The target was TsaB from Campylobacterales.

Target sequence: MRSVDVVVVALSTPLLVGIYEEKQLIESIESSEQSSALLPKLFEELLQRYTIDSITYANGPGSFMAIKISYLFLATLEIVKGIQLFGAWAFAFNDASPIKAMGKLYFHPTPNGVVMAPLGSQQPKPFALPLSWESIAKRSDALPNYILPAV

Starting nanobody, numbered sequentially along the chain: QVQLQESGGGLVQAGGSLRLSCAASGRTSSIKSFGWFRQAPGKEREFVATIRWSDGRTYYTDSVKGRFTISRDNAKNTVYLQMNSLKPDDTAVYYCAATDHAFSGRLFQLLQDYWGQGTQVTVSS

The predicted pose of the binder on its target:
Amino acid sequence: MRSVDVVVVALSTPLLVGIYEEKQLIESIESSEQSSALLPKLFEELLQRYTIDSITYANGPGSFMAIKISYLFLATLEIVKGIQLFGAWAFAFNDASPIKAMGKLYFHPTPNGVVMAPLGSQQPKPFALPLSWESIAKRSDALPNYILPAV
Amino acid sequence: QVQLQESGGGLVQAGGSLRLSCAASGRTSSIKSFGWFRQAPGKEREFVATIRWSDGRTYYTDSVKGRFTISRDNAKNTVYLQMNSLKPDDTAVYYCAATDHAFSGRLFQLLQDYWGQGTQVTVSS
Repeated sequence: MRSVDVVVVALSTPLLVGIYEEKQLIESIESSEQSSALLPKLFEELLQRYTIDSITYANGPGSFMAIKISYLFLATLEIVKGIQLFGAWAFAFNDASPIKAMGKLYFHPTPNGVVMAPLGSQQPKPFALPLSWESIAKRSDALPNYILPAV
Repeated sequence: QVQLQESGGGLVQAGGSLRLSCAASGRTSSIKSFGWFRQAPGKEREFVATIRWSDGRTYYTDSVKGRFTISRDNAKNTVYLQMNSLKPDDTAVYYCAATDHAFSGRLFQLLQDYWGQGTQVTVSS
């Protein structure tokens, strides 16, 4: 079977899943289905067709429930199938633009981490999958990143 | 709920052409990708082609690449399969399929939400 790396961005609707072969994006899935319903169906099929070397998921900042749901499923795959799970900053998937937090506040990237502030002049961008898997800064600590430095 | 209705099948001589149509009705605004599958007698259903609804990106199985063209008409919620240079091996029941997920390629064959009833294509030598 062909070897691939998989990237999951389940921070908002739509959910994005990318299939990377030889570190380049070869396929993508975009869905408005909830990750709790889609991810089990999708990975059941992917595991029949590919050897999955790793999964990288957007571990935050972002919606607490969306990150938790995707993490719980993917962490189960890591345990059950022995697939390496990586976390990646959510900002790696939207050109470092603001991410909706709560109320009128957004997560903003800074040199020292993330701050919550109202939306400024920079507008949120939709999440997208990079063409290069290597361009995604990955962390072996795949725990959800809900707790951010206060400003 | 979505209903898919294929049409345009029939008998054609090798080297000839046919155009299949698939008209979608019902809650069609949720559909993000369409595709065609085919099933020859005694064989498993196989993927033929897919089109992503938003931007028209297409993907074809190798055996039809260069001979078949999938296209869409957004106003009519209709997908077409133009089949040229037909071979006896193309003889099959052709099924239209659709899904609420947007696929960029062959992984369309993983998650089909809706199926048509099929249309017979017979290519005589």

All structures and binding effects described here were predicted by computation, not measured in the laboratory.

The first candidate changed binder arginine 106 to asparagine, glutamine 109 to tyrosine and leucine 111 to glutamine, all in the CDR3 loop. Arg106 had hydrogen-bonded to target Tyr50 and, through its backbone, Glu27, while lying near the like-charged Arg2. Gln109 had grazed target Arg49, and Leu111 target Leu38 and Lys41. The binder bearing these replacements was predicted to engage TsaB less tightly than its parent, the starting nanobody. It could not be placed reliably, and no single replacement could be blamed.

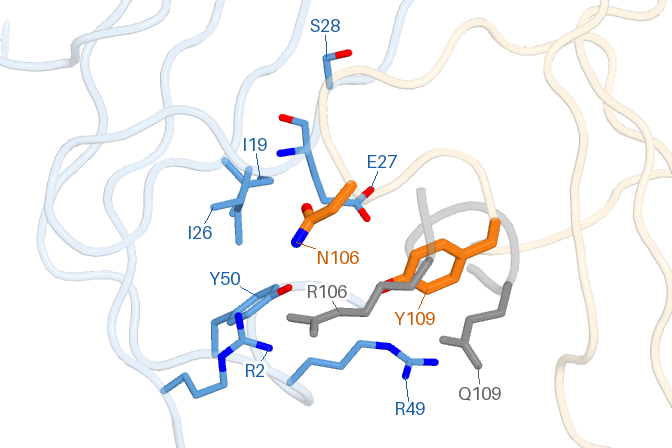
Arginine 106 to asparagine and glutamine 109 to tyrosine, overlaid on the parent's pose, with old side chains gray, new ones orange and target residues, including Glu27, Arg49 and Tyr50, blue. Dashes in these pictures mark polar contacts in a single prediction; the text follows the consensus of the predictions, so the two can differ.

The second candidate changed binder phenylalanine 103, which rested against target Ile29, to tryptophan. Swapping in tryptophan was expected to leave a weaker binder. No dependable complex emerged, although the larger ring may have been hard to accommodate against this target strand.

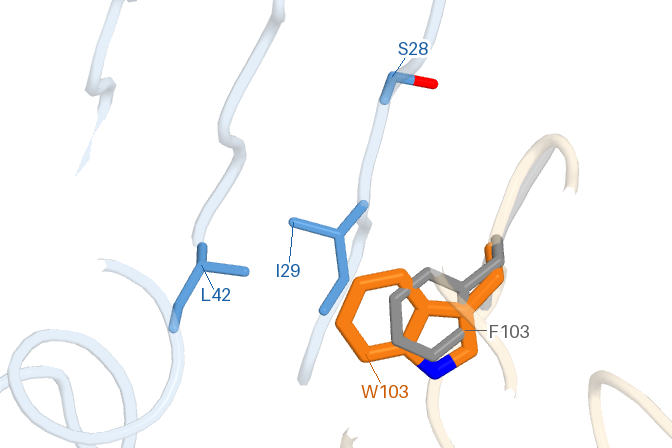
Phenylalanine 103 to tryptophan, beside target Ser28, Ile29 and Leu42.

Next, binder alanine 102 went to tyrosine, and leucines 107 and 111 to arginine. Ala102 had paired backbones with target Glu30, Leu107 had nestled against target Ile19, Glu27 and Leu46, and Leu111 had skimmed target Leu38 and Lys41. This candidate underperformed the parent in predicted binding. Its placement was uncertain, but bringing charges near nonpolar residues was a plausible cost.

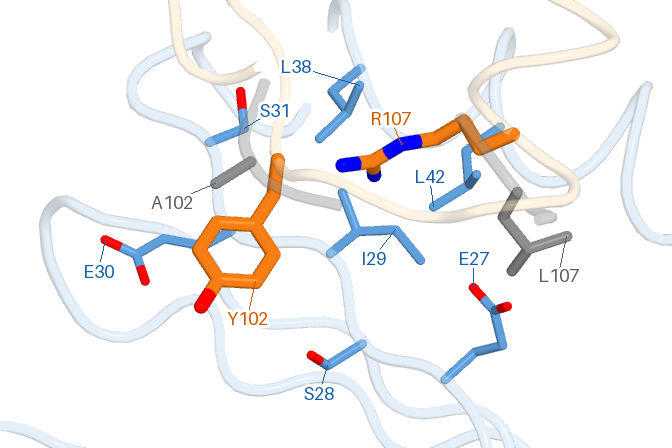
Leucine 107 to arginine and alanine 102 to tyrosine, overlaid on the parent's pose near target Glu27, Ile29 and Glu30.

In CDR2, binder arginine 52, which only brushed target Ser28, was changed to lysine. The lysine variant was computed to engage the target less tightly than the parent. It had no reliable pose, and so faint an original contact did not explain the loss.

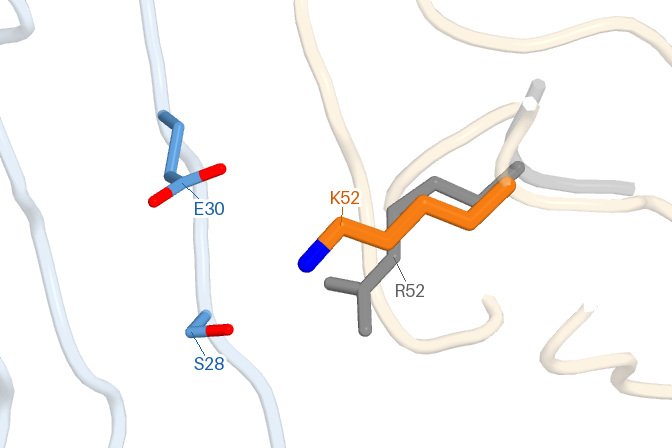
Arginine 52 to lysine, near target Ser28 and Glu30.

Another candidate changed binder alanine 102 to isoleucine and leucine 107 to asparagine, at the backbone link to target Glu30 and the contact with target Ile19 and Leu46. The swap gave a weaker predicted binder. Its contacts could not be assigned, and either the added branching or the added polarity might have been responsible.

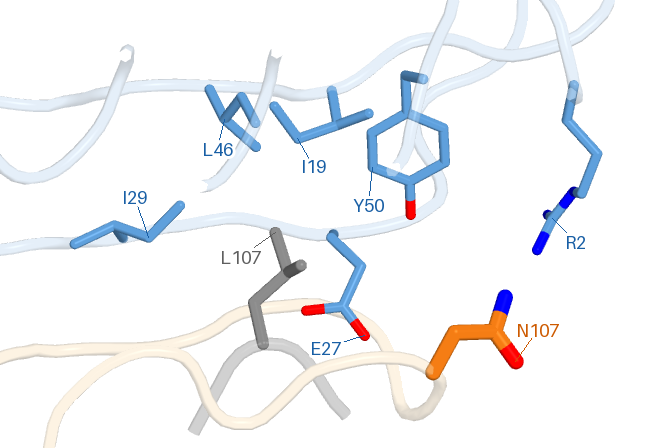
Leucine 107 to asparagine, overlaid on the parent's pose near target Ile19, Glu27 and Leu46.

Binder arginine 106 was then changed to phenylalanine and leucine 110 to tryptophan. Arg106 had bonded to target Tyr50 and Glu27, and Leu110 had lain against Glu45 and Arg49 on the target helix. This candidate roughly matched the parent in predicted binding and was not kept. Phe106 retained the backbone bond to target Glu27 and leaned on Arg49 and Tyr50, Trp110 kept the leucine's partners, and binder Gly105 gained a backbone bond to Glu27. Aromatic packing may have offset the lost hydrogen bond.

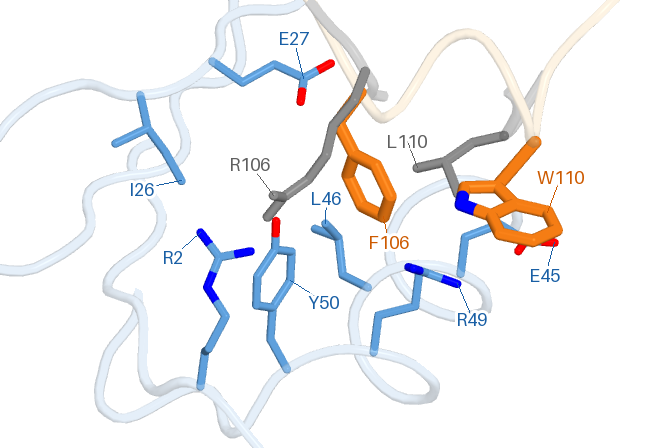
Arginine 106 to phenylalanine and leucine 110 to tryptophan, with target Glu27, Glu45, Arg49 and Tyr50.

The seventh candidate changed binder alanine 102 to methionine and leucine 107 to tyrosine, positions that had met target Glu30 and the patch around Ile19, respectively. It was predicted to hold the target less tightly than the parent. Without a trustworthy pose, extra bulk remained only a possible cause.

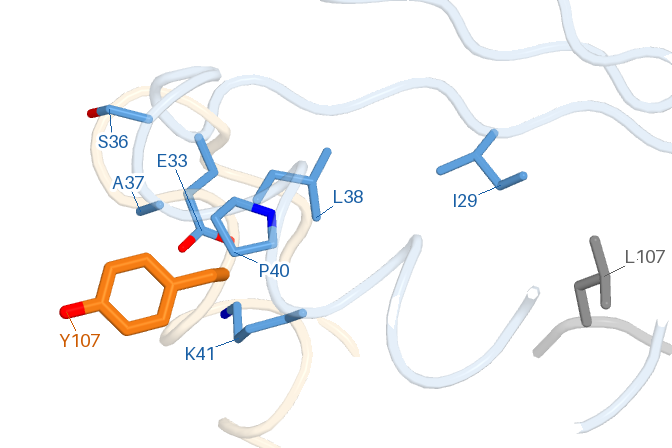
Leucine 107 to tyrosine, overlaid on the parent's pose with target Ile29, Leu38 and Lys41.

Binder leucine 111, in marginal contact with target Leu38 and Lys41, was next changed to phenylalanine alone. Introducing the ring was expected to weaken binding. The new contacts were unresolved, but a rigid aromatic group may have fitted the helix less well than leucine.

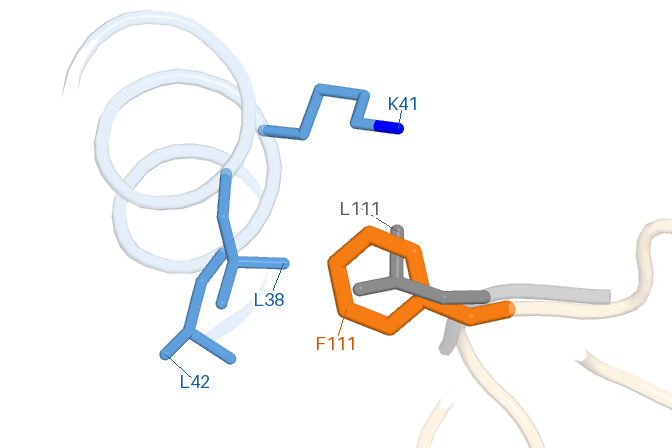
Leucine 111 to phenylalanine, beside target Leu38, Lys41 and Leu42.

The ninth candidate changed binder phenylalanine 103, the neighbor of target Ile29, to serine. It fell short of the parent in modelled binding. No clear pose was found, though a small polar side chain would probably have covered Ile29 poorly.

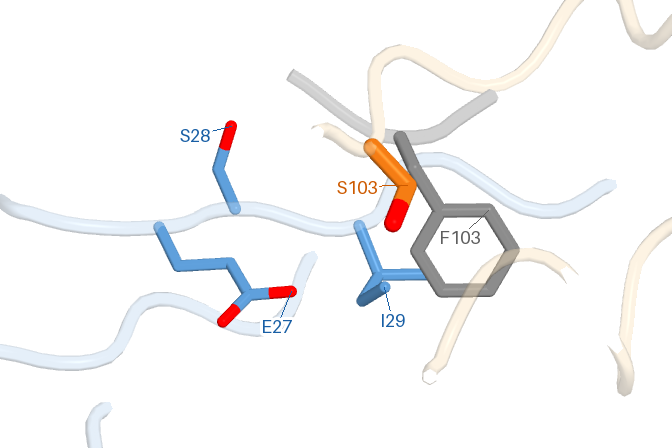
Phenylalanine 103 to serine, with target Glu27, Ser28 and Ile29.

Binder histidine 101, which lay against and hydrogen-bonded to target Ser31 and Glu33, was changed to arginine. The binder bearing arginine was predicted to engage the target more tightly and became the parent. Arg101 formed a salt bridge with Glu33 in a target loop, which plausibly outweighed its proximity to the positive target Lys41. Binder Ser104 also settled against target Ser28, and binder Gly105 gained a backbone bond to target Glu27.

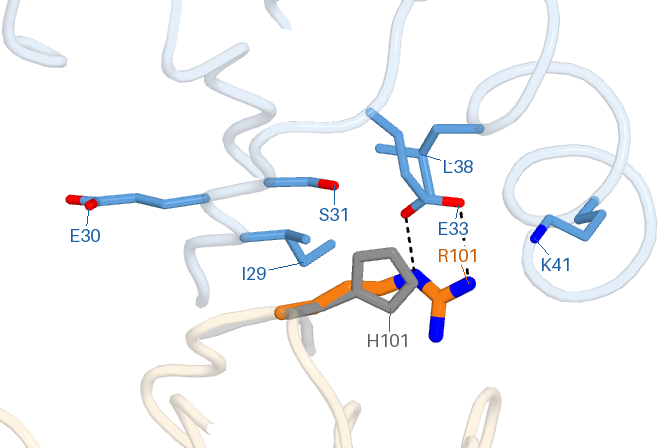
Histidine 101 to arginine, with target Ser31, Glu33 and Lys41.

On this parent, leucine 107 was changed to proline and leucine 110 to serine. The former had contacted target Ile19, Glu27 and Leu46, the latter Glu45 and Arg49. Swapping in the pair gave a stronger predicted binder, which was carried forward. The Pro107 backbone hydrogen-bonded to target Arg49, and Ser110 bonded to target Glu45 through both backbone and side chain. Binder Phe108 now met target Ile29 and binder Arg106 met target Arg49, while binder Ser104 and Gly105 lost some strand contacts. Proline restricts the backbone, so the loop may have been reshaped toward the helix, but neither replacement was tested alone.

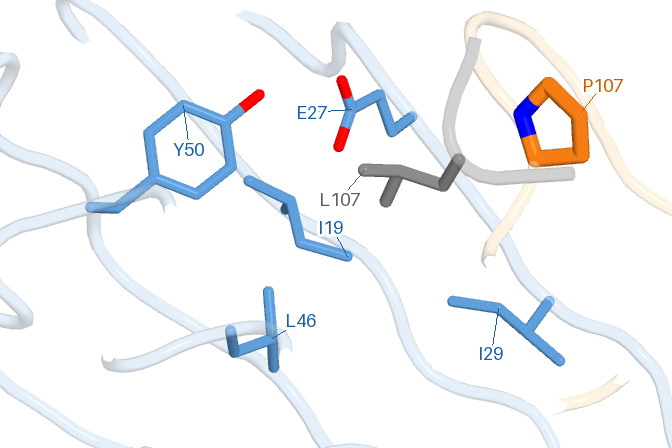
Leucine 107 to proline, near target Ile19, Glu27 and Leu46.

The twelfth candidate changed binder arginine 101 to lysine, proline 107 to valine and serine 110 to proline. The old residues had bonded to target Glu33, Arg49 and Glu45, respectively. This candidate underperformed the parent by a wide margin in predicted binding and could not be positioned with confidence. Proline lacks both a hydroxyl and a backbone amide hydrogen, so losing the Glu45 bonds was one possible contributor.

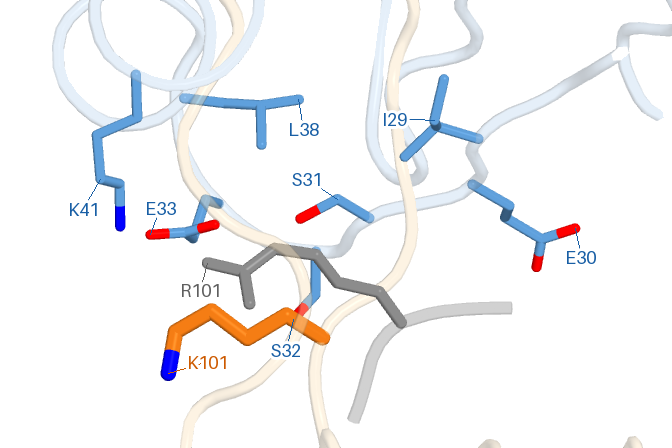
Arginine 101 to lysine, overlaid on the parent's pose near target Ser31, Glu33 and Leu38.

Binder glycine 105, which lightly touched target Ile26 and Glu27, was changed to aspartate. The resulting binder was computed to engage the target far less tightly than the parent. Its pose was uncertain, but repulsion from Glu27 or the loss of glycine's backbone freedom could have accounted for the drop.

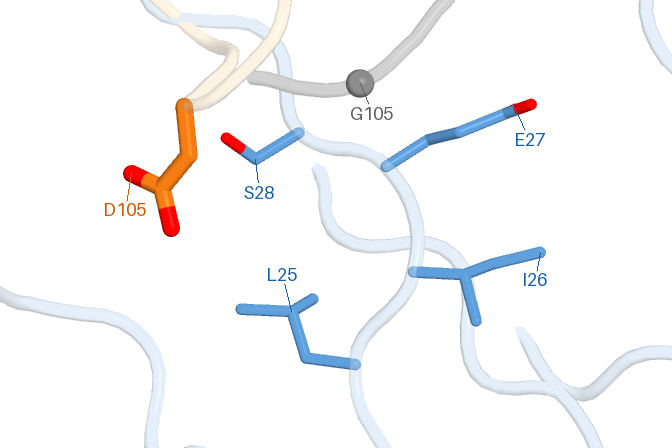
Glycine 105 to aspartate, overlaid on the parent's pose near target Ile26 and Glu27.

The next candidate changed binder phenylalanine 103, still against target Ile29, to isoleucine. This replacement was expected to leave a far weaker binder. Ile103 kept the Ile29 contact and binder Ala102 gained packing against target Glu30, so the contacts did not explain the loss.

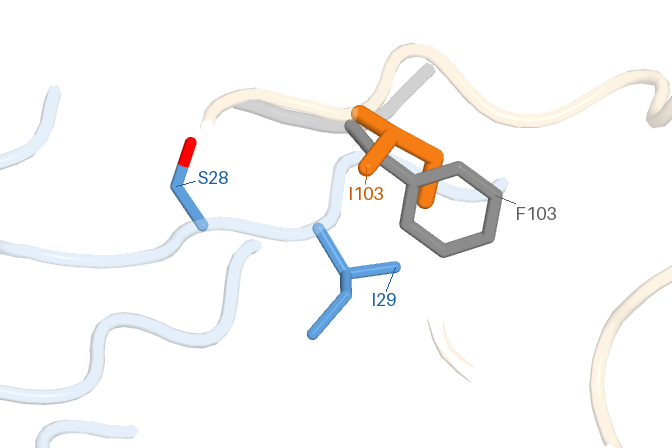
Phenylalanine 103 to isoleucine, beside target Ser28 and Ile29.

Binder arginine 101 was then changed to histidine, serine 104 to threonine and serine 110 to leucine. Arg101 had bridged to target Glu33, Ser104 had paired backbones with target Ser28, and Ser110 had bonded to target Glu45. This candidate trailed the parent in predicted binding. His101 hydrogen-bonded to target Ser31 and Glu33, and Thr104 added bonds to Ser28. Leu110 touched target Glu44 but held Glu45 only through its backbone, and binder Leu111 left target Ile29. Losing the serine hydroxyl may have mattered, although its effect was not isolated.

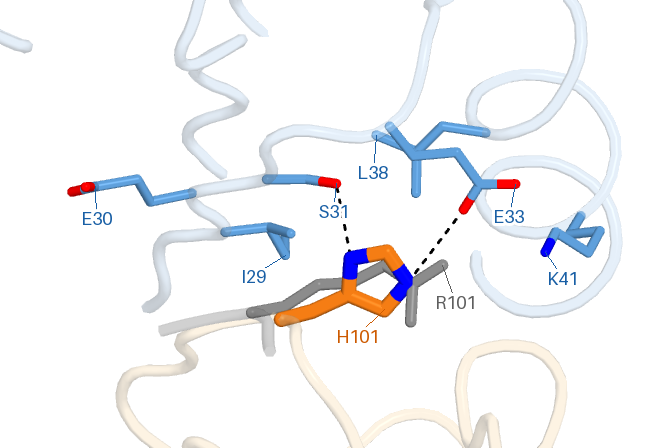
Arginine 101 to histidine, with target Ser31, Glu33 and Leu38.

Another candidate changed binder arginine 101 to histidine, serine 104 to arginine and glutamine 109 to isoleucine. The first two had engaged target Glu33 and Ser28 as before, and the Gln109 backbone had bonded to target Glu45. The binder bearing all three was predicted to engage the target more tightly and became the parent. His101 lay against target Ser31 and Glu33, bonding to Ser31. Arg104 kept the backbone pairing and stretched along target Leu25 and Ser28, while Ile109 kept the Glu45 bond and binder Leu111 lost target Leu42. The added packing may have helped, but credit could not be divided.

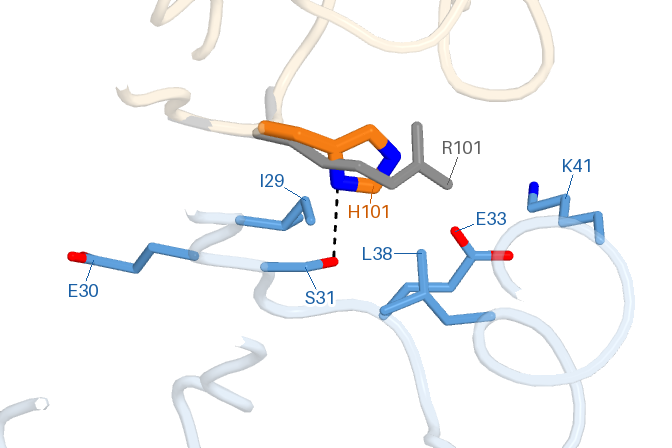
Arginine 101 to histidine, near target Ser31, Glu33 and Lys41.

On this parent, binder phenylalanine 103, which rested on target Ile29, was changed to isoleucine. Swapping it in gave a stronger predicted binder, which was kept. Ile103 only grazed target Ser28 and Ile29, binder His101 gained a hydrogen bond to target Glu33, and binder Arg104 lost its packing on target Leu25 and Ser28. These shifts did not clearly explain the gain, but the reversal of the earlier result implied that position 103 depended on the residues at 101, 104 or 109.

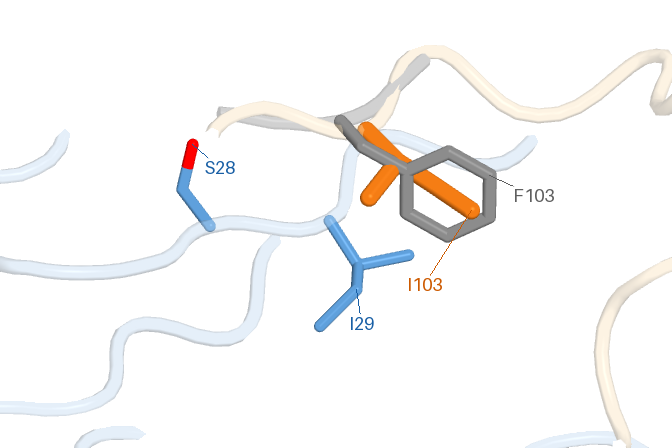
Phenylalanine 103 to isoleucine, with target Ser28 and Ile29.

This candidate was the best overall, with a confidently modelled interface and far better predicted binding than the starting nanobody.

Final sequence: QVQLQESGGGLVQAGGSLRLSCAASGRTSSIKSFGWFRQAPGKEREFVATIRWSDGRTYYTDSVKGRFTISRDNAKNTVYLQMNSLKPDDTAVYYCAATDHAIRGRPFISLQDYWGQGTQVTVSS

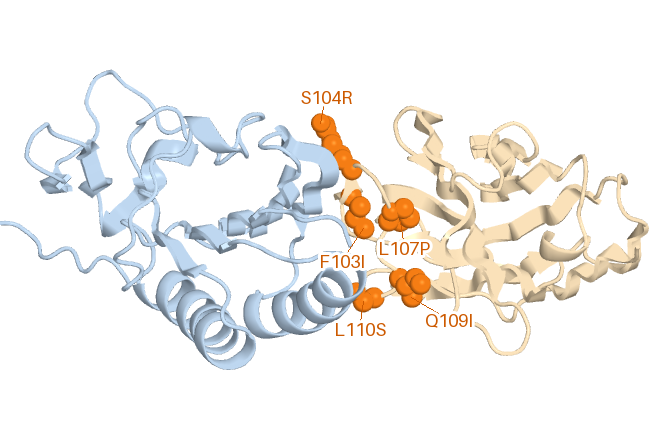
The whole final complex, with the target pale blue, the binder pale orange and side chains that differ from the start as orange spheres.

The predictions favored a CDR3 that spanned a target strand and the adjoining helix. Binder positions 102 and 104 paired backbones with target Glu30 and Ser28, while a hydrogen-bond donor at 101, histidine or arginine, reached target Ser31 and Glu33. Nonpolar binder Phe108 and Leu111 together covered target Ile29, Leu38, Leu42 and Leu46. Along the helix, binder Arg106 and Pro107 met target Arg49, while the backbone at 109 and a small hydroxyl side chain at 110 held target Glu45. Proline 107 and serine 110 were favored as a pair.

The predictions disfavored aspartate at binder position 105, phenylalanine at 111, lysine at 52, and tryptophan or serine at 103, as well as every combination that enlarged Ala102. Isoleucine at 103 was favored only alongside His101, Arg104 and Ile109, so the value of a replacement depended on the loop around it.